The starting design was a 65-residue minibinder that lay against an RNA 2',3'-cyclic phosphodiesterase from Bacillaceae, mainly through the end of its first helix, the following loop and its first strand. All structures and effects on binding described here were computed predictions, not measurements.

Target sequence: MLNTHYFIALPIQPHLRKTLQEIQMKTHLGFFKHIVYPEDFHITVAFLGGADARQLSDLHEGLQRVAKVMQPFNLEVEGLHYFGSESRPRVLYADVIRTNQLEKLHQEVIQLCQFAGFSLKEREYSPHVTLAKKWYDPTKEIKPNWPTLKRESQEVSSVKLYRVAPDETPRYKGVATYEFAN

Starting binder sequence: MTPEDRKEVERFKKEAEEELDKQYSPDLDEDEEFFYFTPNGALVEVTFKVKTGKFHPKYIPGYLQ

Modelled complex:
Amino acid sequence: MLNTHYFIALPIQPHLRKTLQEIQMKTHLGFFKHIVYPEDFHITVAFLGGADARQLSDLHEGLQRVAKVMQPFNLEVEGLHYFGSESRPRVLYADVIRTNQLEKLHQEVIQLCQFAGFSLKEREYSPHVTLAKKWYDPTKEIKPNWPTLKRESQEVSSVKLYRVAPDETPRYKGVATYEFAN
Amino acid sequence: MTPEDRKEVERFKKEAEEELDKQYSPDLDEDEEFFYFTPNGALVEVTFKVKTGKFHPKYIPGYLQ
């Protein structure tokens, strides 16, 4: 098993990073084992896991081509949601509003990953920004009183390949950036 | 464990598998844990073991008394 994990994602711009950090400070996160550092905020497009040199080479060439068929677009975040239960959430996240351009990017990246030999499950794409995760004690509950995350926009002009460096902070390291056309 | 409880444990295991897929987590460097409660107060703890890539359910009856 390869130890280095890779993923393809959209970084969060500084202004939205600040907004999401303020949400983290307003929210009682004490029962989460992991509170995501603002520099690590991202919108995952595809999680890859381990990869060998051939797969990384194919990804590099393919992501260059994917970027050439994309144009910069805006995306918006609005609202807080969770995976798990409302009173004991496993993951607290900011919702990302789907657009045709985000769906196109996702489909192009998934097709590329399948071509490059990654086994990706066909699941409904639920774009989001994780803020906190890993509820550590099943006997603990919160009263759900999430702060309001008002709609906020950012531009997307690139997609990035990341690697995970779990012993570092920030833990997600950009390997390459693929700028969209125009 | 009754046949009904066994089916519920398998249902929770499948739910954990589906939820992890939606998470799109790059942090699979640690085991993941999912907590479910049956109507009778038993805890079903589903653990995803990073080393094996497998989900392991554990049934703990009478956890909430």
């Amino acid at each position: 098993m390869l130890n280095t994990h890779y993923f393809i994602a959209l970084p969060i711009q500084p202004h939205l990073r600040k907004t999401l950090q303020e949400i983290q400070m307003k929210t009682h996160l004490g029962f989460f084992k992991h509170i995501v550092y603002p520099e690590d905020f991202h919108i995952t497009v595809a999680f890859l896991g381990g990869a060998d040199a051939r797969q990384l080479s194919d990804l590099h060439e393919g992501l260059q081509r994917v970027a050439k068929v994309m144009q910069p677009f805006n995306l918006e975040v609005e609202g807080l949601h969770y995976f798990g239960s409302e009173s004991r959430p496993r993951v607290l996240y900011a919702d990302v509003i789907r657009t045709n351009q985000l769906e196109k990017l996702h489909q192009e990246v998934i097709q590329l990953c399948q071509f490059a030999g990654f086994s990706l499950k066909e699941r409904e794409y639920s774009p989001h920004v994780t803020l906190a995760k890993k509820w550590y004690d099943p006997t603990k509950e919160i009263k759900p009183n999430w702060p309001t995350l008002k709609r906020e926009s950012q531009e997307v002009s690139s997609v990035k390949l990341y690697r995970v460096a779990p012993d570092e902070t920030p833990r997600y390291k950009g390997v390459a950036t693929y700028e969209f056309a125009n | 464990m009754t046949p009904e409880d066994r089916k519920e444990v398998e249902r929770f295991k499948k739910e954990a598998e589906e939820e992890l897929d939606k998470q799109y987590s790059p942090d699979l460097d640690e085991d993941e844990e999912f907590f479910y409660f049956t109507p009778n107060g038993a805890l079903v703890e589903v653990t995803f073991k990073v080393k094996t890539g497998k989900f392991h359910p554990k049934y703990i009856p009478g956890y909430l008394q």

The binder's acidic side chains paired with basic target residues, including R90, R123, K133, K134 and R171, while its P26 rested on the target's aromatic F7, F47 and Y172.

The first candidate was L20→F/D31→Y/F37→R. Binder L20 had grazed target R90, the D31 backbone had hydrogen-bonded to target K134, and F37 had leaned on target R88. Predicted affinity was greatly reduced. No reliable pose emerged, so the cause was unclear.

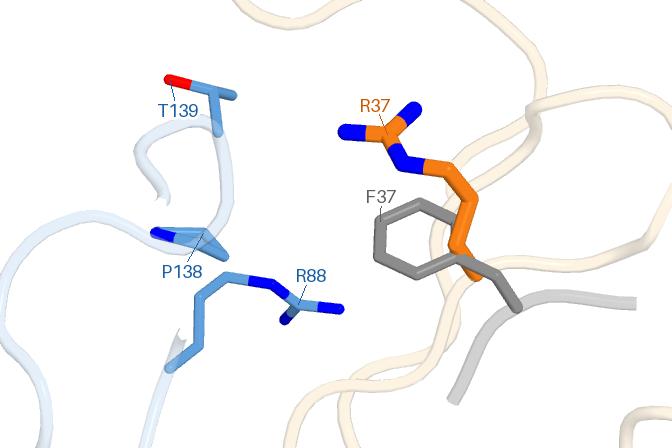
F37→R beside target R88, P138 and T139, with the old side chain gray, the new one orange and target residues blue. Each close-up shows one of several predicted models, with close polar atoms joined by dashes; the text counts only contacts that most of the models share.

In E19→D/Y24→G, helix residue E19 had touched target F83, G84 and R90, and loop residue Y24 had contacted target T44, E124 and Y125. The predicted verdict was a gain, and both substitutions were kept. D19 retained the hydrogen bond to the target's G84 backbone and the salt bridge to its R90, while G24 made little contact. The binder shifted, bringing D27 to target H42 and D29 to target K133. Removing the ring may have let the loop settle, though neither substitution was tested alone.

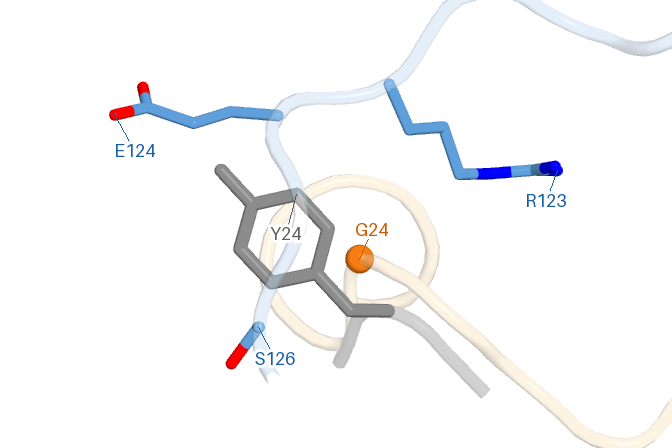
Y24→G near target R123, E124 and S126, with the old binder overlaid on the new pose.

G24→F replaced the glycine that skimmed target R123 through S126. It sharply lowered predicted affinity. F24 lay against target T44, R123 and Y125, but the binder moved and lost those links to target H42 and K133. As with tyrosine, an aromatic ring here seemed to cost more than it contributed.

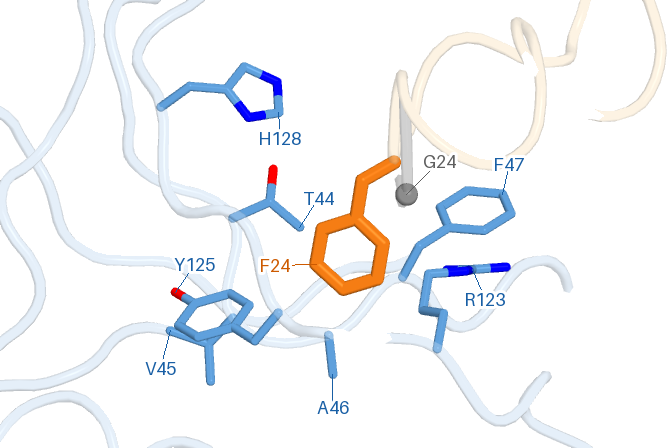
G24→F near target T44, R123 and Y125, with the old binder overlaid on the new pose.

D21→L/E30→G/Y63→T altered D21, paired with target R123; E30, which engaged target H34, K133, K134 and R171; and Y63, which rested on target P138 and T139. It was predicted to underperform the best design so far. L21 met target K121, while G30 and T63 made little contact. Lost charge pairing probably contributed.

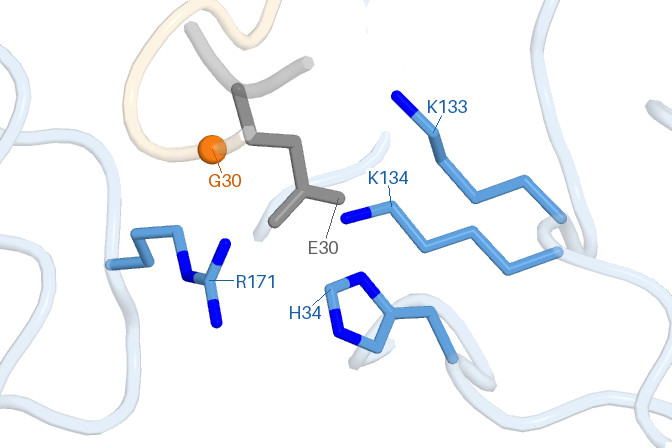
E30→G with target H34, K133, K134 and R171.

D21→Q changed only the helix aspartate paired with target R123. Modelled affinity was reduced. Q21 still touched that arginine without a salt bridge, and in the shifted pose D29 lost its bonds to target K133 and Y172. This suggested that negative charge mattered at position 21.

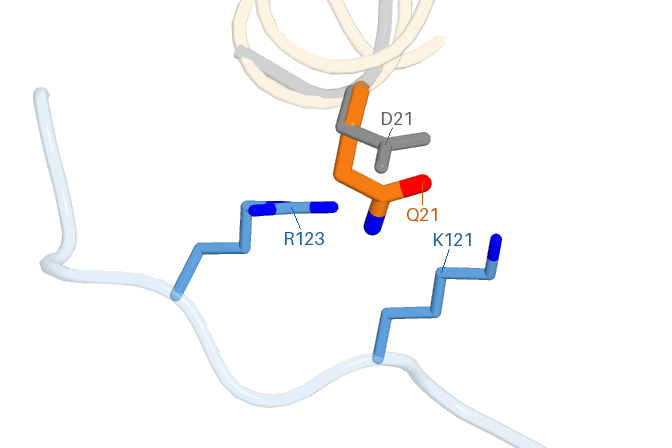
D21→Q near target K121 and R123, with the old binder overlaid on the new pose.

D19→F replaced the aspartate bonded to target G84 and R90. The computed verdict was a large loss, with no dependable pose. A phenyl ring can form neither the hydrogen bond nor the salt bridge, which was the likely reason.

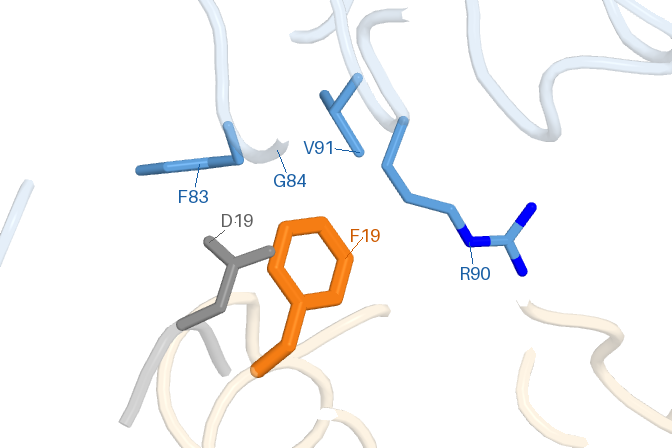
D19→F with target F83, G84, R90 and V91.

In K22→I/S25→N, K22 had brushed target F83 and S126, while S25 had touched target Y125 and bonded to the target's S126 backbone. The pair lowered expected affinity. I22 settled on target F83 and N25 on target F47, perhaps too little to offset the polar links lost from D27 and D29 to target H42, K133 and Y172.

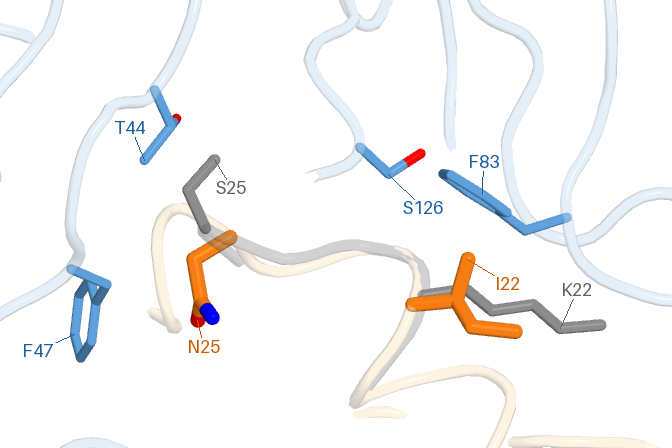
K22→I/S25→N near target T44, F47, F83 and S126, with the old binder overlaid on the new pose.

K51→E reversed the charge of a loop residue with no persistent target contact. It was predicted to outperform the best design so far and was carried forward. E51 also lacked a stable partner, but contacts appeared elsewhere, including binder E33 with target K33 and binder F35 with target W135. Direct contacts did not explain the gain, although a more negative binder may have suited this basic surface.

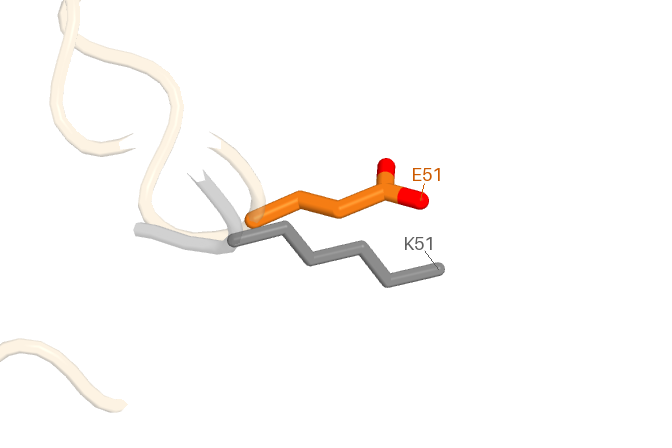
K51→E, with no target residue close enough to be drawn.

In D21→R/S25→Y, D21 had formed salt bridges with target K121 and R123, and S25 had sat against target T44 and Y125. Predicted affinity fell steeply. Both new side chains made only glancing contact. Arginine may have been repelled by the basic target residues, though the bulky tyrosine could also have contributed.

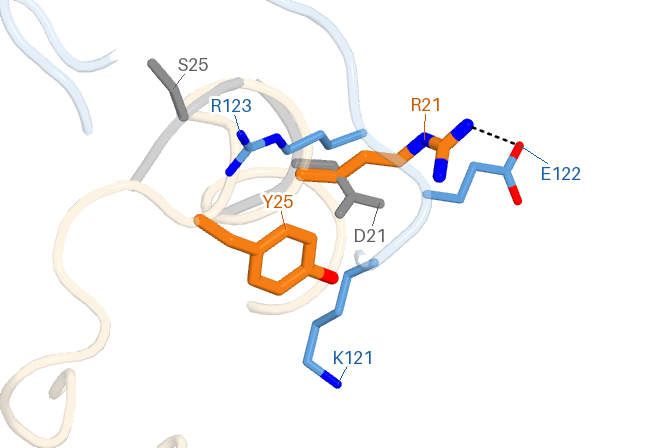
D21→R/S25→Y near target K121, E122 and R123, with the old binder overlaid on the new pose.

L28→P/E32→D/V50→L involved L28, which lay on target F47; strand residue E32, paired with target R90; and loop residue V50, which had no regular partner. The modelled verdict was roughly neutral, and the set was not kept. P28 contacted target H5, F7, F47 and Y172, L50 reached target H5 and F47, and D32 preserved the salt bridge. Losses elsewhere, including those between S25 and target T44 and Y125, may have cancelled the added packing.

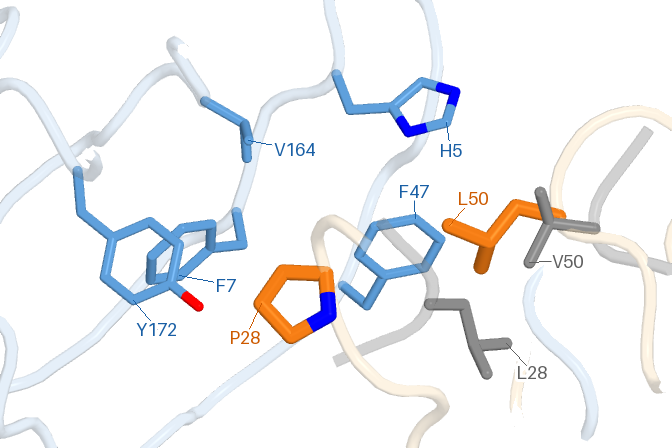
L28→P/V50→L with target H5, F7, F47, V164 and Y172.

S25→P/L28→P replaced the serine beside target T44 and Y125 and the leucine on target F47. It greatly lowered predicted affinity. The binder shifted, placing P25 on target F47 and P28 on target H5 and V164. With P26 already present, the extra prolines may have overconstrained the loop.

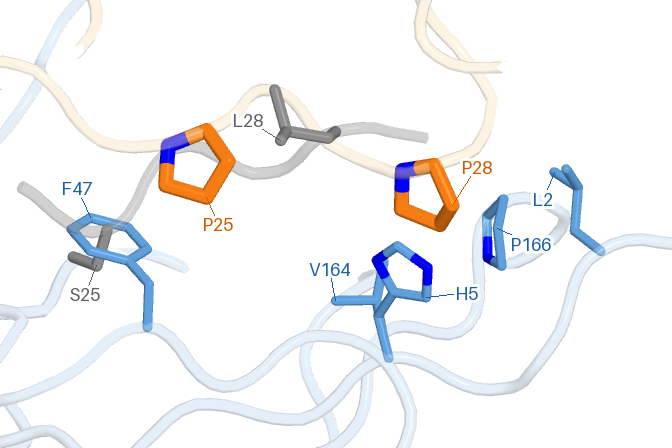
S25→P/L28→P near target H5, F47 and V164, with the old binder overlaid on the new pose.

L28→P/Y36→K/G53→Q changed the same leucine on target F47 and two strand residues without lasting target contacts. It was predicted to fall far below the best design so far. In the altered pose, P28 and Q53 only grazed target F47, and K36 found no partner. The strand substitutions may have disturbed the binder's own fold.

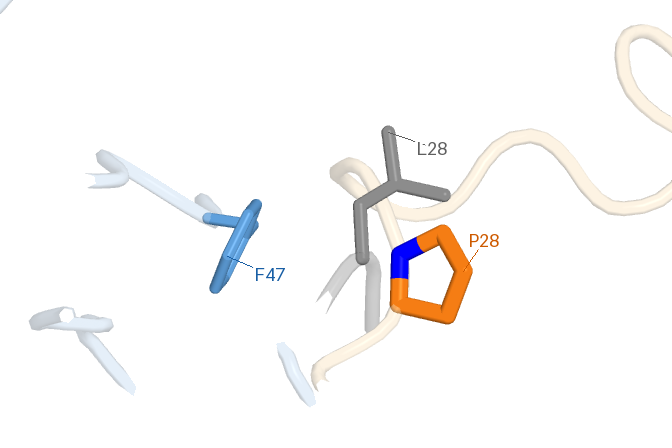
L28→P beside target F47.

D19→T replaced the helix aspartate held by target G84 and R90. Computed affinity was greatly reduced, and the binder could not be placed reliably. Since small, polar threonine fared poorly just as phenylalanine had, the carboxylate seemed to be the important feature.

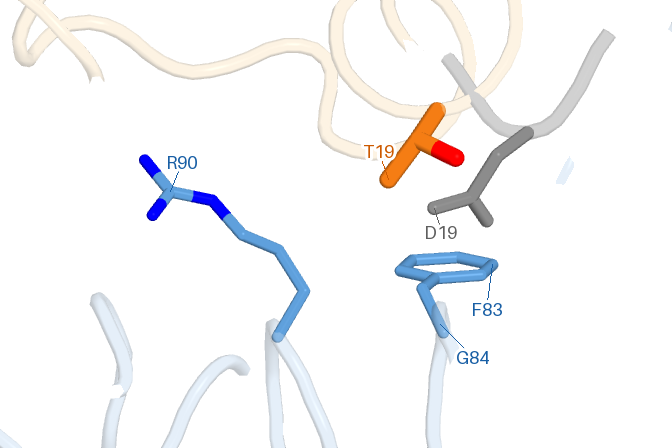
D19→T with target F83, G84 and R90.

In D27→S/L28→P/V50→L, D27 had hydrogen-bonded to target H42 and T44, L28 had rested on target F47, and V50 had lacked a stable contact. The predicted verdict was a gain, and all three were kept. S27 bonded to target K133, P28 fitted against target F7, F47 and Y172, and L50 covered target H5 and F47. Nonpolar side chains suit such ring surfaces, but the same pair had been neutral alongside E32→D. Introducing S27, retaining E32, or both probably made the difference.

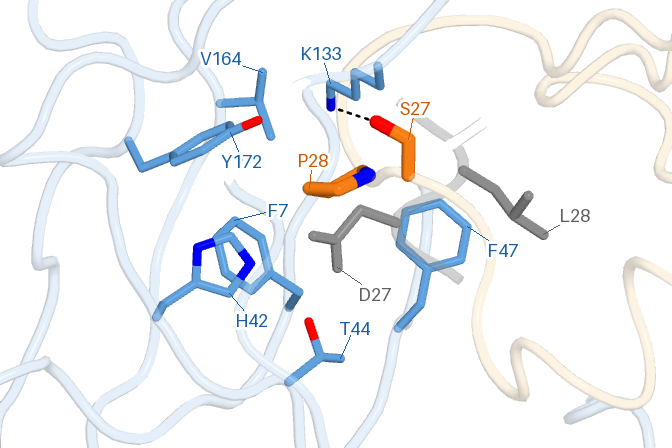
D27→S/L28→P with target F7, H42, T44, F47, K133 and Y172.

S25→T/P28→S/E30→D changed S25, loosely beside target T44 and F47; P28, on the target's aromatic patch; and E30, engaged with target H34, K133 and K134. It was predicted to trail the best design so far by a wide margin. T25 touched target T44, and S28 bonded to target H42 and T44 but kept only F7 of that patch. The shorter D30 reached only target K134. Lost packing and reach were both plausible causes.

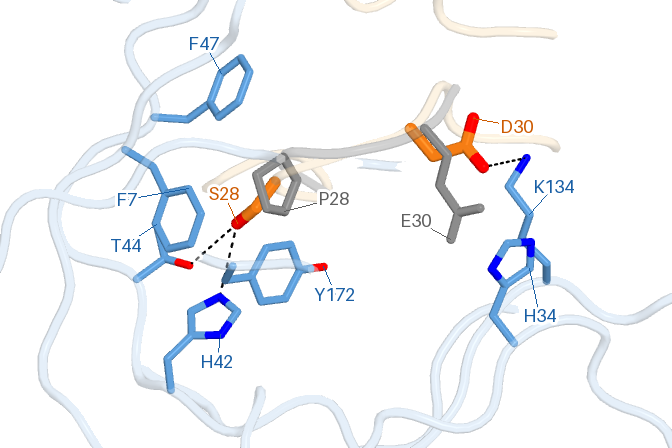
P28→S/E30→D with target F7, H34, H42, T44, F47, K134 and Y172.

In L20→F/E30→R/D31→P, L20 had leaned on target R123, E30 had engaged target H34, K133 and K134, and D31 had skimmed target K134. Expected affinity dropped sharply, and no trustworthy pose resulted. Placing arginine among lysines was one possible cause, but it was not isolated.

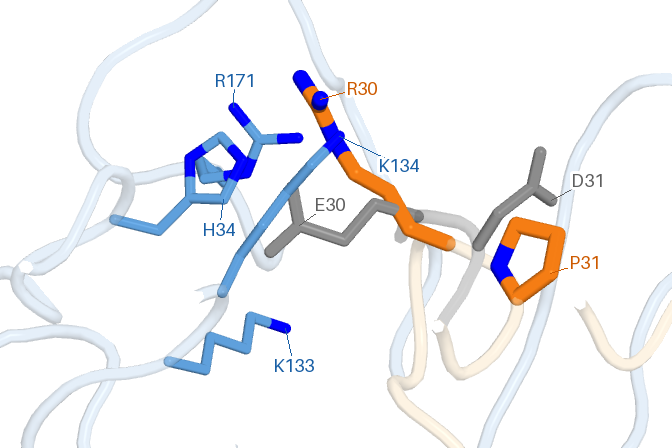
E30→R/D31→P with target H34, K133, K134 and R171.

S27→A/F34→W/F35→Y replaced the serine bonded to target K133 and the strand phenylalanines lying on target R90 and P138. The computed verdict was a large loss, with the pose left uncertain. Either the missing serine hydroxyl or the larger rings could have been responsible.

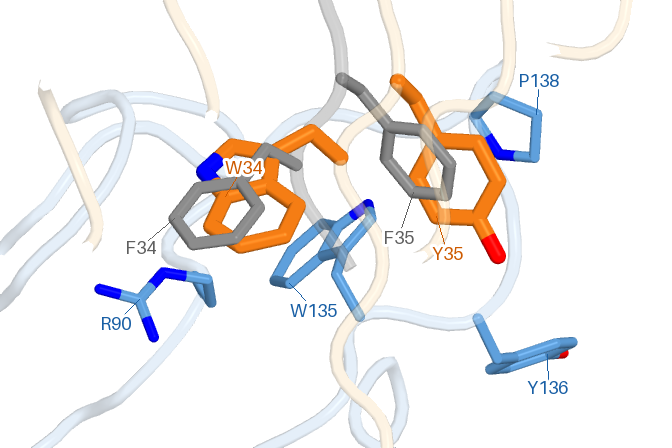
F34→W/F35→Y with target R90, W135, Y136 and P138.

The best design overall carried E19→D/Y24→G/D27→S/L28→P/V50→L/K51→E. It had a confidently modelled interface and was predicted to bind far better than the starting design.

Final binder sequence: MTPEDRKEVERFKKEAEEDLDKQGSPSPDEDEEFFYFTPNGALVEVTFKLETGKFHPKYIPGYLQ

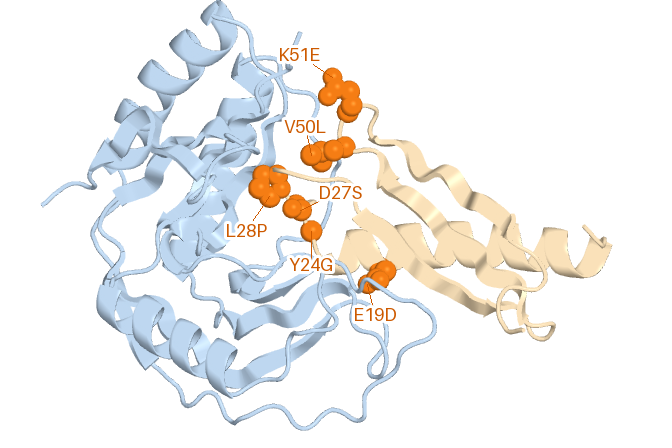
The whole final complex, with the target pale blue, the binder pale orange and side chains that differ from the start as orange spheres.

The predictions favored an acidic binder facing this basic site. The clearest evidence was for carboxylates at binder position 19, against target G84 and R90, and position 21, against target R123. In the final model, D29 also paired with target K133 and R171, E30 with target K133, E32 with target R90, and E33 with target K134. Glutamate was preferred to lysine even at the peripheral position 51.

Among these charges, the favored binder had glycine at 24, small serines at 25 and 27, and nonpolar P26, P28 and L50 around target F47, although S27, P28 and L50 were favored only as a set. Its phenylalanines at 34, 35 and 37 covered target R90, P138 and R88. The predictions argued against removing the charge at 19 or 21 and against an aromatic ring at 24. Less certainly, because those substitutions came in groups, they also disfavored replacing binder S25 or E30. Added packing tended not to help when it displaced the loop's polar contacts.